# Editing a minibinder against a cyclic phosphodiesterase-like protein

The target is a cyclic phosphodiesterase-like protein from Kiritimatiellota.

Target sequence: MKPFAYSIWLMPCAEQRTELEQIIRELSVRCRAPLFIPHTTLCSGIWSKSEEDLRDAFERLAAQTAPVELDVRGIDWTDHWNSFFFLRLRGAEDLFQRAASCIERSHLSEVGSHLSLLYRFNPEGLDREALRQELVGRLPPCIRFDSVALVRPLTGLWEDVDQWKILLSADLTG

Starting binder: SRRRRQLRRRYLRVMEALAAIIDELDALYDAATDEEEKERIDEQIDAVYELMWIEMQNYMDAFMAA

This is the structural model for those sequences.
Amino acid sequence: MKPFAYSIWLMPCAEQRTELEQIIRELSVRCRAPLFIPHTTLCSGIWSKSEEDLRDAFERLAAQTAPVELDVRGIDWTDHWNSFFFLRLRGAEDLFQRAASCIERSHLSEVGSHLSLLYRFNPEGLDREALRQELVGRLPPCIRFDSVALVRPLTGLWEDVDQWKILLSADLTG
Amino acid sequence: SRRRRQLRRRYLRVMEALAAIIDELDALYDAATDEEEKERIDEQIDAVYELMWIEMQNYMDAFMAA
């Protein structure tokens, strides 16, 4: 089956990535949920007739974009699997619009800019308000994103969802 | 679990069927010489990929809930 549903992720700078990884690890271990790399989805659900053309568009996007800071507006949640418990982010709206124009056949997040902290895996008995209160003093006021990753889905099988692989990474140099 | 295995089998069958439709549409696109026909085929391809996206999201929701 031809690969589809690629994603492009904004990646936090190394210092903040380490801190966010720690939070994600603590929550995922405690809540018995999969681990994942801290990221903010720039666009997703991407398909292309040519992976090479997608790679070229990805690299052009990175070369034309400077590092960005997004404001952390707090913790929020929905009951959807991919927006279960996340940092709500604000900023860089022009970048999201430009990516949507440059990367054909893509989708934007329904909840807007966010960085997931925990995926919906074992929601029974989980008190997200209590978790929010525990984390309140640990959140940075903003997150600096200095690179992007092109992510290829493996097979779309559940056993692979925690192993989505970064195909390419690029520094934001624009 | 038995529920997760059932979800996966259904998902793979649906995705294989949609991928076969994409292959047929790609062949029709490559054979077409009329610009209006190419545009119509492109719209159909877009619709099938949108269905694939929806099915993948539904599968992930169901798998995570199972």

All structures and outcomes here are computed rather than measured, so real binding may differ.

## 1. What does a serine do at binder position 46?

D46→S, on the binder's second helix, is computed to be strongly favorable and becomes the running best. The aspartate's salt bridge with target R105 gives way to a hydrogen bond, which hardly explains the gain. The accompanying shift in pose may matter more: binder M15 and M52 leave target F4, while binder Q57 and D61 gain hydrogen bonds to target W81.

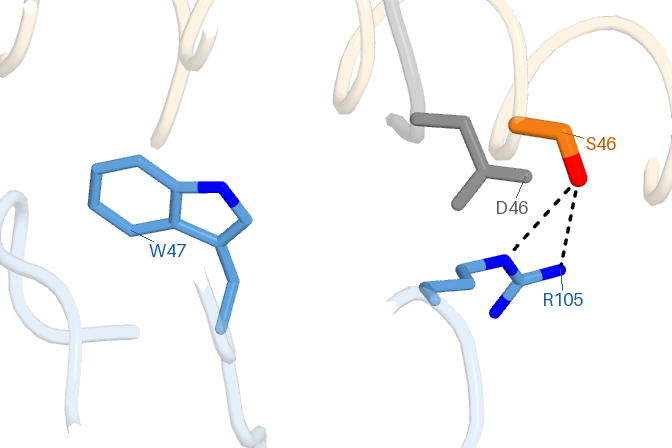
D46→S near target W47 and R105, with the old side chain in gray, the new one in orange and target residues in blue. Only one of the repeated predictions is pictured each time, with dashes for its possible hydrogen bonds; some don't hold up in repeat predictions, and the text doesn't count them.

## 2. How does tyrosine compare with tryptophan at 53?

W53→Y is computed to be about neutral, so the running best stands. Both rings rest against target G45 and H107, suggesting that either can cover this patch in the current design.

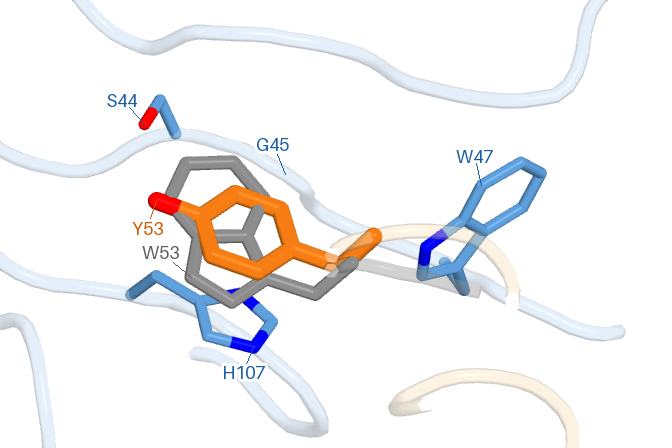
W53→Y beside target G45, W47 and H107.

## 3. What happens when two methionines become tyrosine and glutamine?

Together, M52→Y and M56→Q are computed to be highly unfavorable. In a shifted pose, position 52 moves from target W47 to F4 and A5. Position 56 trades packing against target W158 for a hydrogen bond to the G156 backbone. Either edit could be responsible.

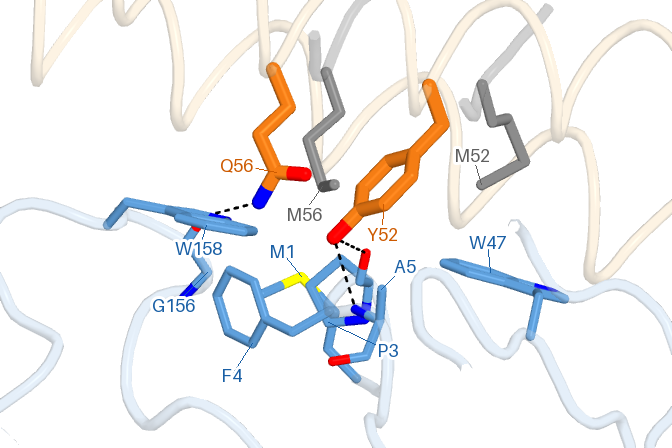
M52→Y and M56→Q with target F4, A5, W47, G156 and W158.

## 4. What if a glutamate at 26 joins that pair?

D26→E with M52→Y and M56→Q is also computed to be very unfavorable. On the first helix, the longer E26 still touches target K49 but loses the salt bridge that aspartate makes. The pose moves again, Y52 lands on target F4, and binder D61 loses its hydrogen bonds to target H80 and W81.

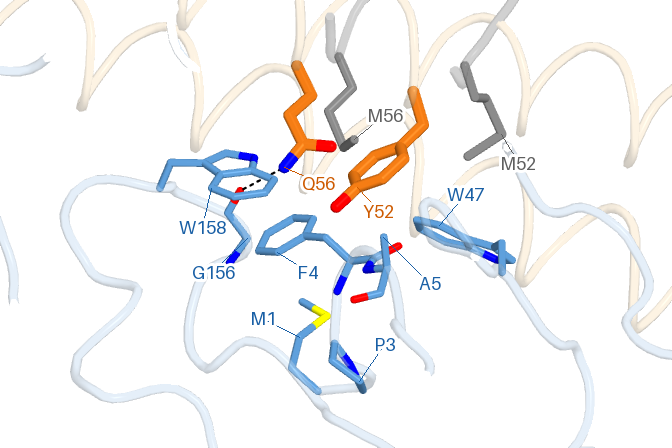
M52→Y and M56→Q near target F4, W47, G156 and W158.

## 5. How do glutamate and arginine fare near the binder's C-terminus?

The computed effect of D61→E and F63→R is strongly unfavorable. R63 adds a salt bridge to target E159, but E61 only grazes target H80 and W81, and the binder shifts. Aspartate's shorter reach may suit the hydrogen bonds to that loop, though the two edits cannot be separated.

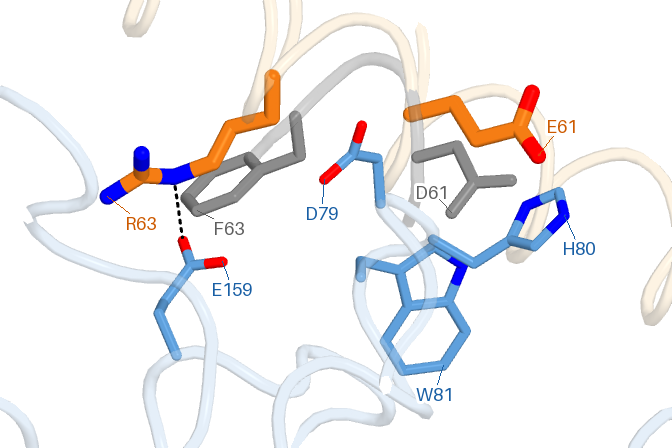
D61→E and F63→R with target H80, W81 and E159.

## 6. What does tyrosine at 52 do alone?

By itself, M52→Y is computed to be very unfavorable. Both side chains lie against target W47, so the contacts offer no clear reason. Flexible methionine may simply fit there better than a rigid ring. This edit could be enough to account for the losses in designs 3 and 4.

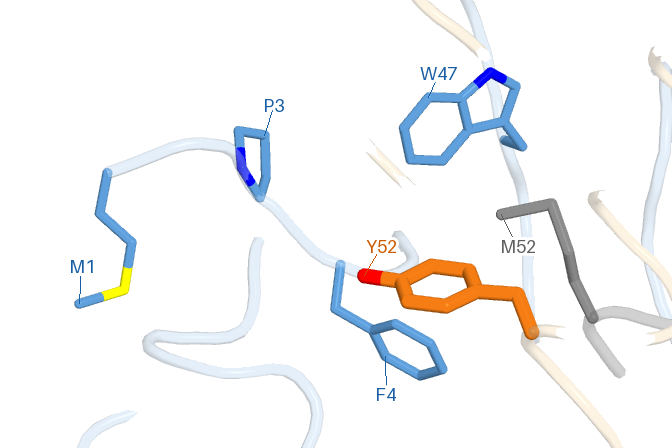
M52→Y beside target P3, F4 and W47.

## 7. How do neighboring tyrosines combine with glutamate at 26?

Combining D26→E, M52→Y and W53→Y is computed to be highly unfavorable. The original residues engage target K49, W47 and the G45/H107 patch, respectively, but the new design cannot be placed reliably. Given design 6, Y52 is the likeliest culprit.

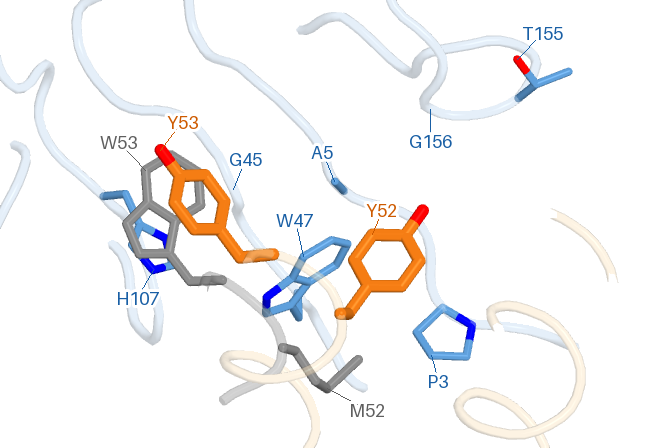
W53→Y and M52→Y near target G45, W47 and H107.

## 8. What comes of smaller side chains at 53, 56 and 57?

W53→Y, M56→Q and Q57→N are together computed to be favorable, and all three carry into the new running best. Y53 keeps the contact with target G45 and H107, and N57 preserves the hydrogen bond to target W81. Q56 gives up firm packing on target W158, only brushing it, A5 and W47. These contacts leave the gain unexplained, but Q56 is evidently acceptable in this company.

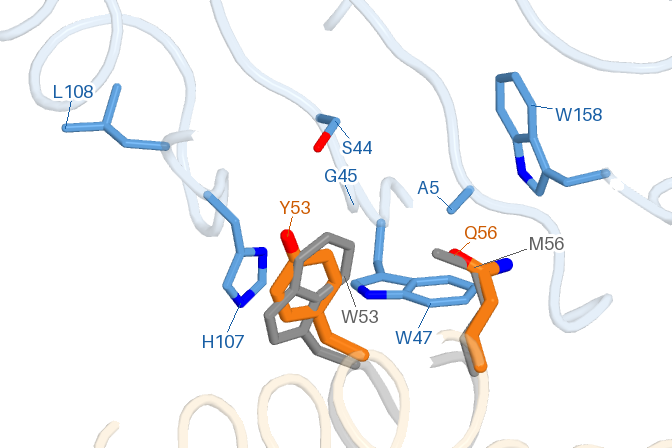
W53→Y and M56→Q with target A5, G45, W47, H107 and W158.

## 9. What about isoleucine at 15 with aspartate back at 46?

M15→I with S46→D is computed to be strongly favorable, and this becomes the running best. Branched I15 leans on target W47, as methionine does. D46 restores the salt bridge to target R105, despite sitting near the like charge of target E104, while binder D42 loses its own bridge to R105.

Binder A19 now reaches target P3, and binder Q56 hydrogen-bonds to target W47. A better fit around W47 may be the reason for the gain, but neither edit can take sole credit. Set beside design 1, this suggests that the preference at 46 depends on context.

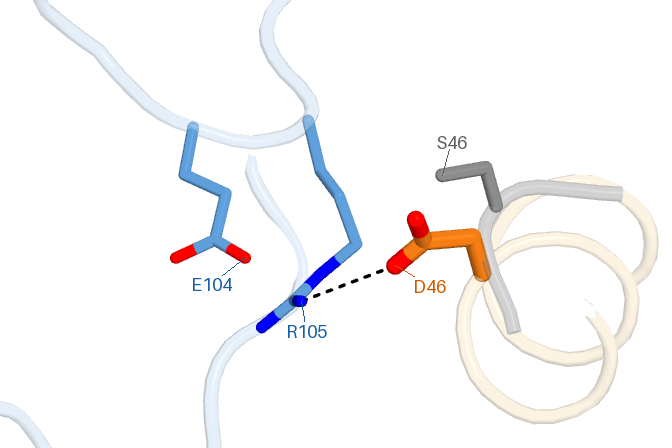
S46→D beside target E104 and R105.

## 10. How does leucine compare with phenylalanine at 63?

F63→L is computed to be unfavorable. Leucine still touches target E159, but binder Q56 loses its hydrogen bond to target W47, and binder D61 no longer packs against target H80. The broader ring may help seat the whole second helix.

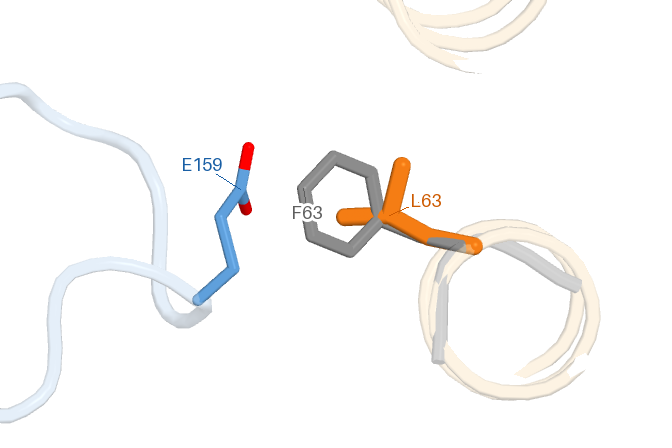
F63→L beside target E159.

## 11. What do a shorter acid at 50 and a ring at 52 do?

The pairing of E50→D and M52→F is computed to be very unfavorable. D50 seems too short for glutamate's hydrogen bond to target H107. F52 keeps methionine's contact with target W47 but not with P3. The pose changes too, pulling binder I15 off W47 and breaking the salt bridge from binder D23 to target K49.

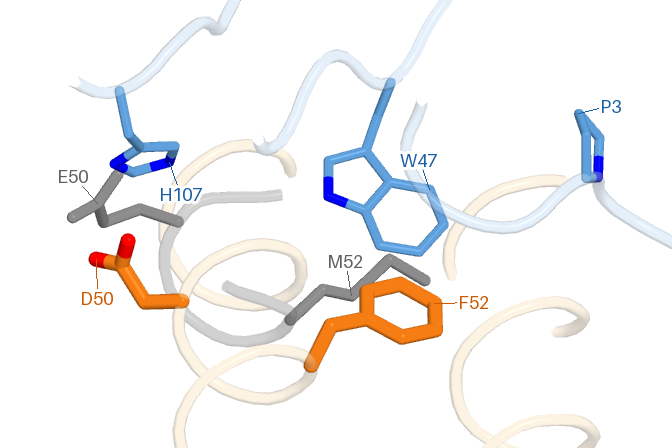
M52→F and E50→D with target P3, W47 and H107.

## 12. What about leucine at 52 beside tryptophan at 53?

M52→L plus Y53→W is computed to be unfavorable. L52 touches target W47 but misses P3, while W53 covers target G45 and H107 just as tyrosine does. Losing P3 is the visible difference, though it need not be the cause.

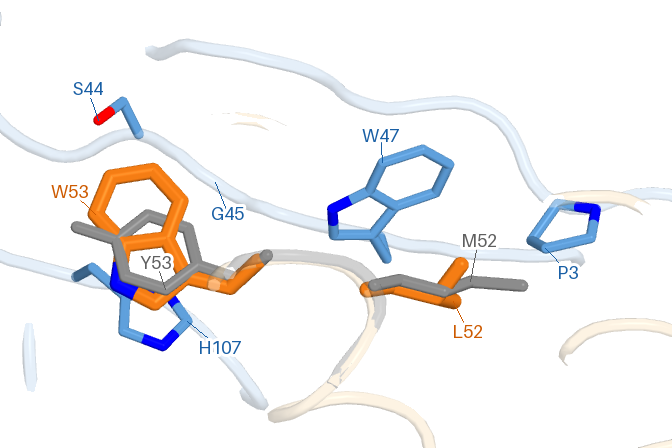
Y53→W and M52→L near target P3, G45, W47 and H107.

## 13. What does tryptophan at 53 do alone?

Y53→W alone has a large unfavorable computed effect, so L52 is probably not the main problem in design 12. The ring keeps the same target partners, but binder Q56 loses its hydrogen bond to target W47. Since the two aromatics tie in design 2, the preference for tyrosine seems to depend on the edits adopted since, perhaps Q56 one helical turn away.

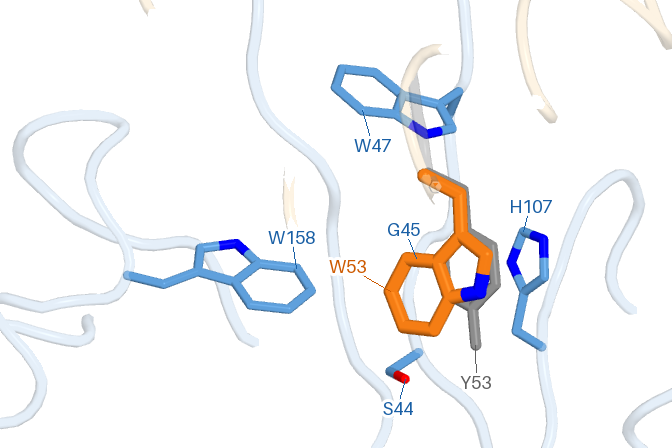
Y53→W beside target G45, W47, H107 and W158.

## 14. How does phenylalanine at 60 pair with aspartate at 50?

E50→D and M60→F are jointly computed to be highly unfavorable, and no dependable pose emerges. In the running best, E50 hydrogen-bonds to target H107 and M60 nestles among target W81, W158 and E159. A stiff ring may fit that space poorly, but the shortened acid could equally be at fault.

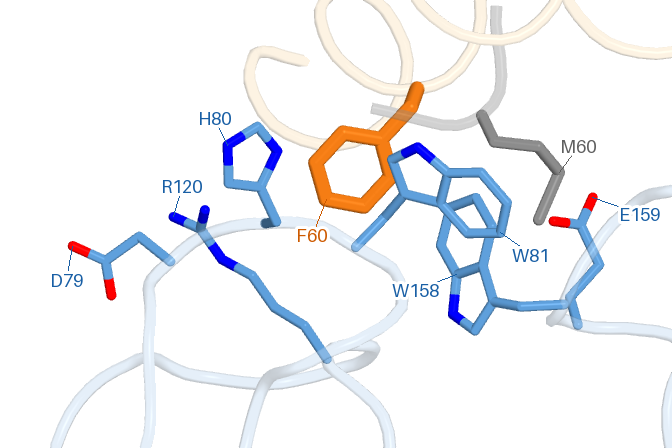
M60→F near target W81, W158 and E159.

## 15. What happens when a ring replaces the acid at 23?

D23→F is computed to be strongly unfavorable. The first helix loses this salt bridge to target K49, and phenylalanine finds no lasting partner. The hydrogen bond from binder Q56 to target W47 disappears as well. This single edit suggests that the lysine is better met with charge than with hydrophobic bulk.

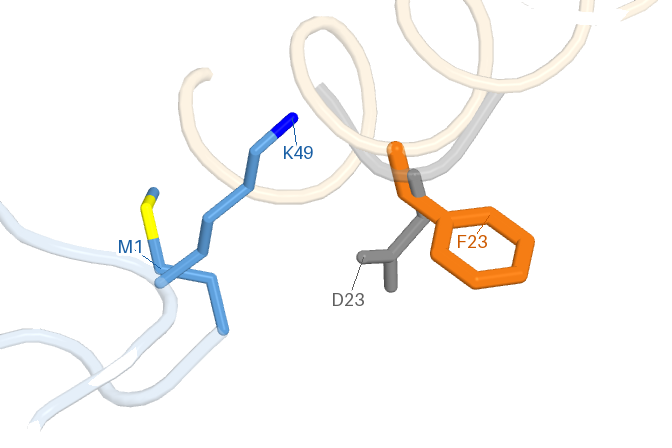
D23→F with target M1 and K49.

## 16. How do leucine at 49 and aspartate at 52 fare?

For Y49→L with M52→D, the computed result is very unfavorable. Binder Y49 spans target W47 and R105, whereas leucine touches F4 and W47. D52 leaves target P3 and W47 for F4, and the shifted pose separates binder I15 from W47. A charge probably sits poorly on this largely nonpolar surface, although the lost ring may also count.

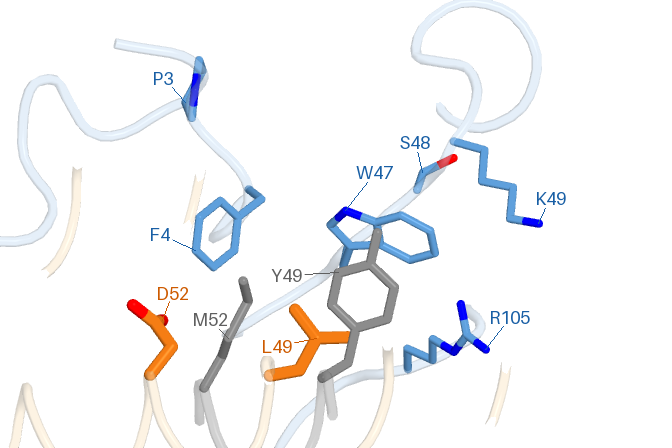
Y49→L and M52→D with target P3, F4, W47 and R105.

## 17. What about arginine at 56 and glycine at 61?

Q56→R together with D61→G is computed to be highly unfavorable. As the binder moves, R56 reaches target F4 and G156, abandoning glutamine's hydrogen bond to W47. Glycine has no side chain to hold target H80 and W81, and it also tends to weaken helices. Both edits remove plausible anchors.

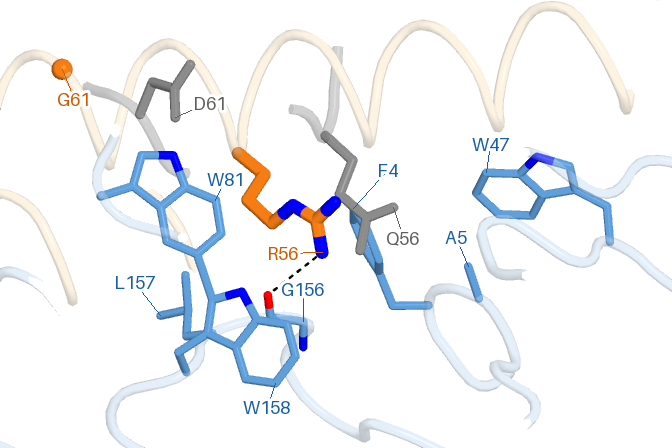
Q56→R and D61→G near target F4, W47, W81 and G156.

## 18. How does leucine at 15 combine with arginine at 53?

I15→L and Y53→R are computed to be strongly unfavorable as a pair. The predicted pose is too uncertain to show what replaces the contacts of I15 with target W47 and of Y53 with target G45 and H107. That patch may need a flat ring, but the leucine cannot be ruled out.

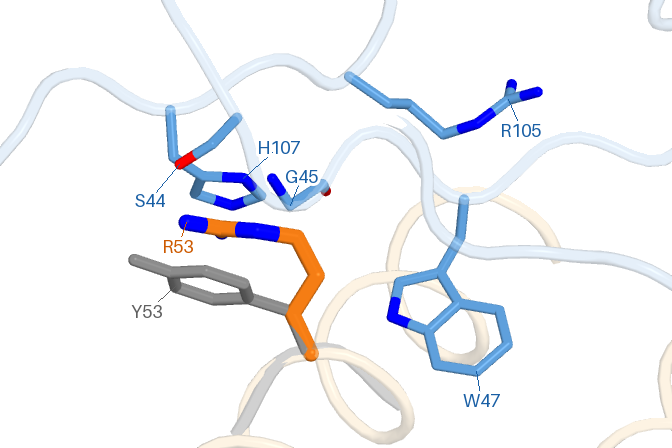
Y53→R, laid onto the earlier design's pose, near target G45, W47, R105 and H107.

## What does this target want from a binder?

The best overall is design 9, which carries M15→I, W53→Y, M56→Q and Q57→N, with position 46 back at aspartate. It is computed to be far more favorable than the start, and its interface is predicted with confidence.

Final binder: SRRRRQLRRRYLRVIEALAAIIDELDALYDAATDEEEKERIDEQIDAVYELMYIEQNNYMDAFMAA

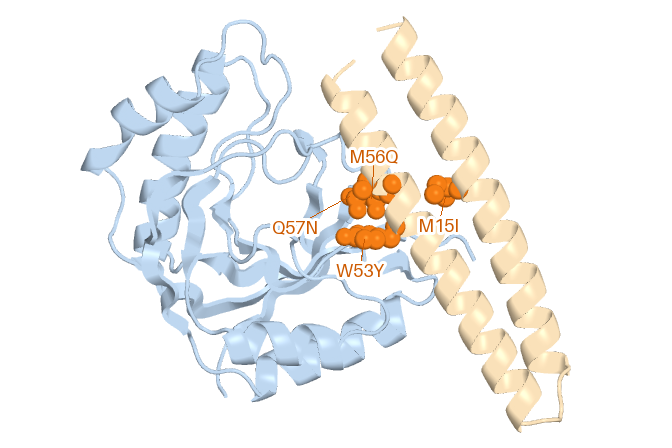
The final complex, with the target in pale blue, the binder in pale orange and side chains that differ from the start as orange spheres.

The predictions favor a binder that surrounds target W47 with hydrophobic I15, aromatic Y49, flexible M52 and hydrogen-bonding Q56. Next door, tyrosine at binder position 53 suits target G45 and H107. Further along the helix, the favored design places M60 among target W81, W158 and E159, with a phenylalanine ring at 63 against E159.

Around this core, the predictions favor well-placed polar groups: binder D23 and D26 for target K49, D46 for R105, E50 for H107, and N57 and D61 for the H80/W81 loop. Many of these preferences rest on combined edits and remain tentative.

The clearest things to avoid, each computed to be unfavorable alone, are tyrosine at 52, phenylalanine at 23, leucine at 63 and, in the final setting, tryptophan at 53. Combinations that change the length of the acids at 26, 50 or 61, or pull the binder from target W47 toward F4, are also predicted to do poorly.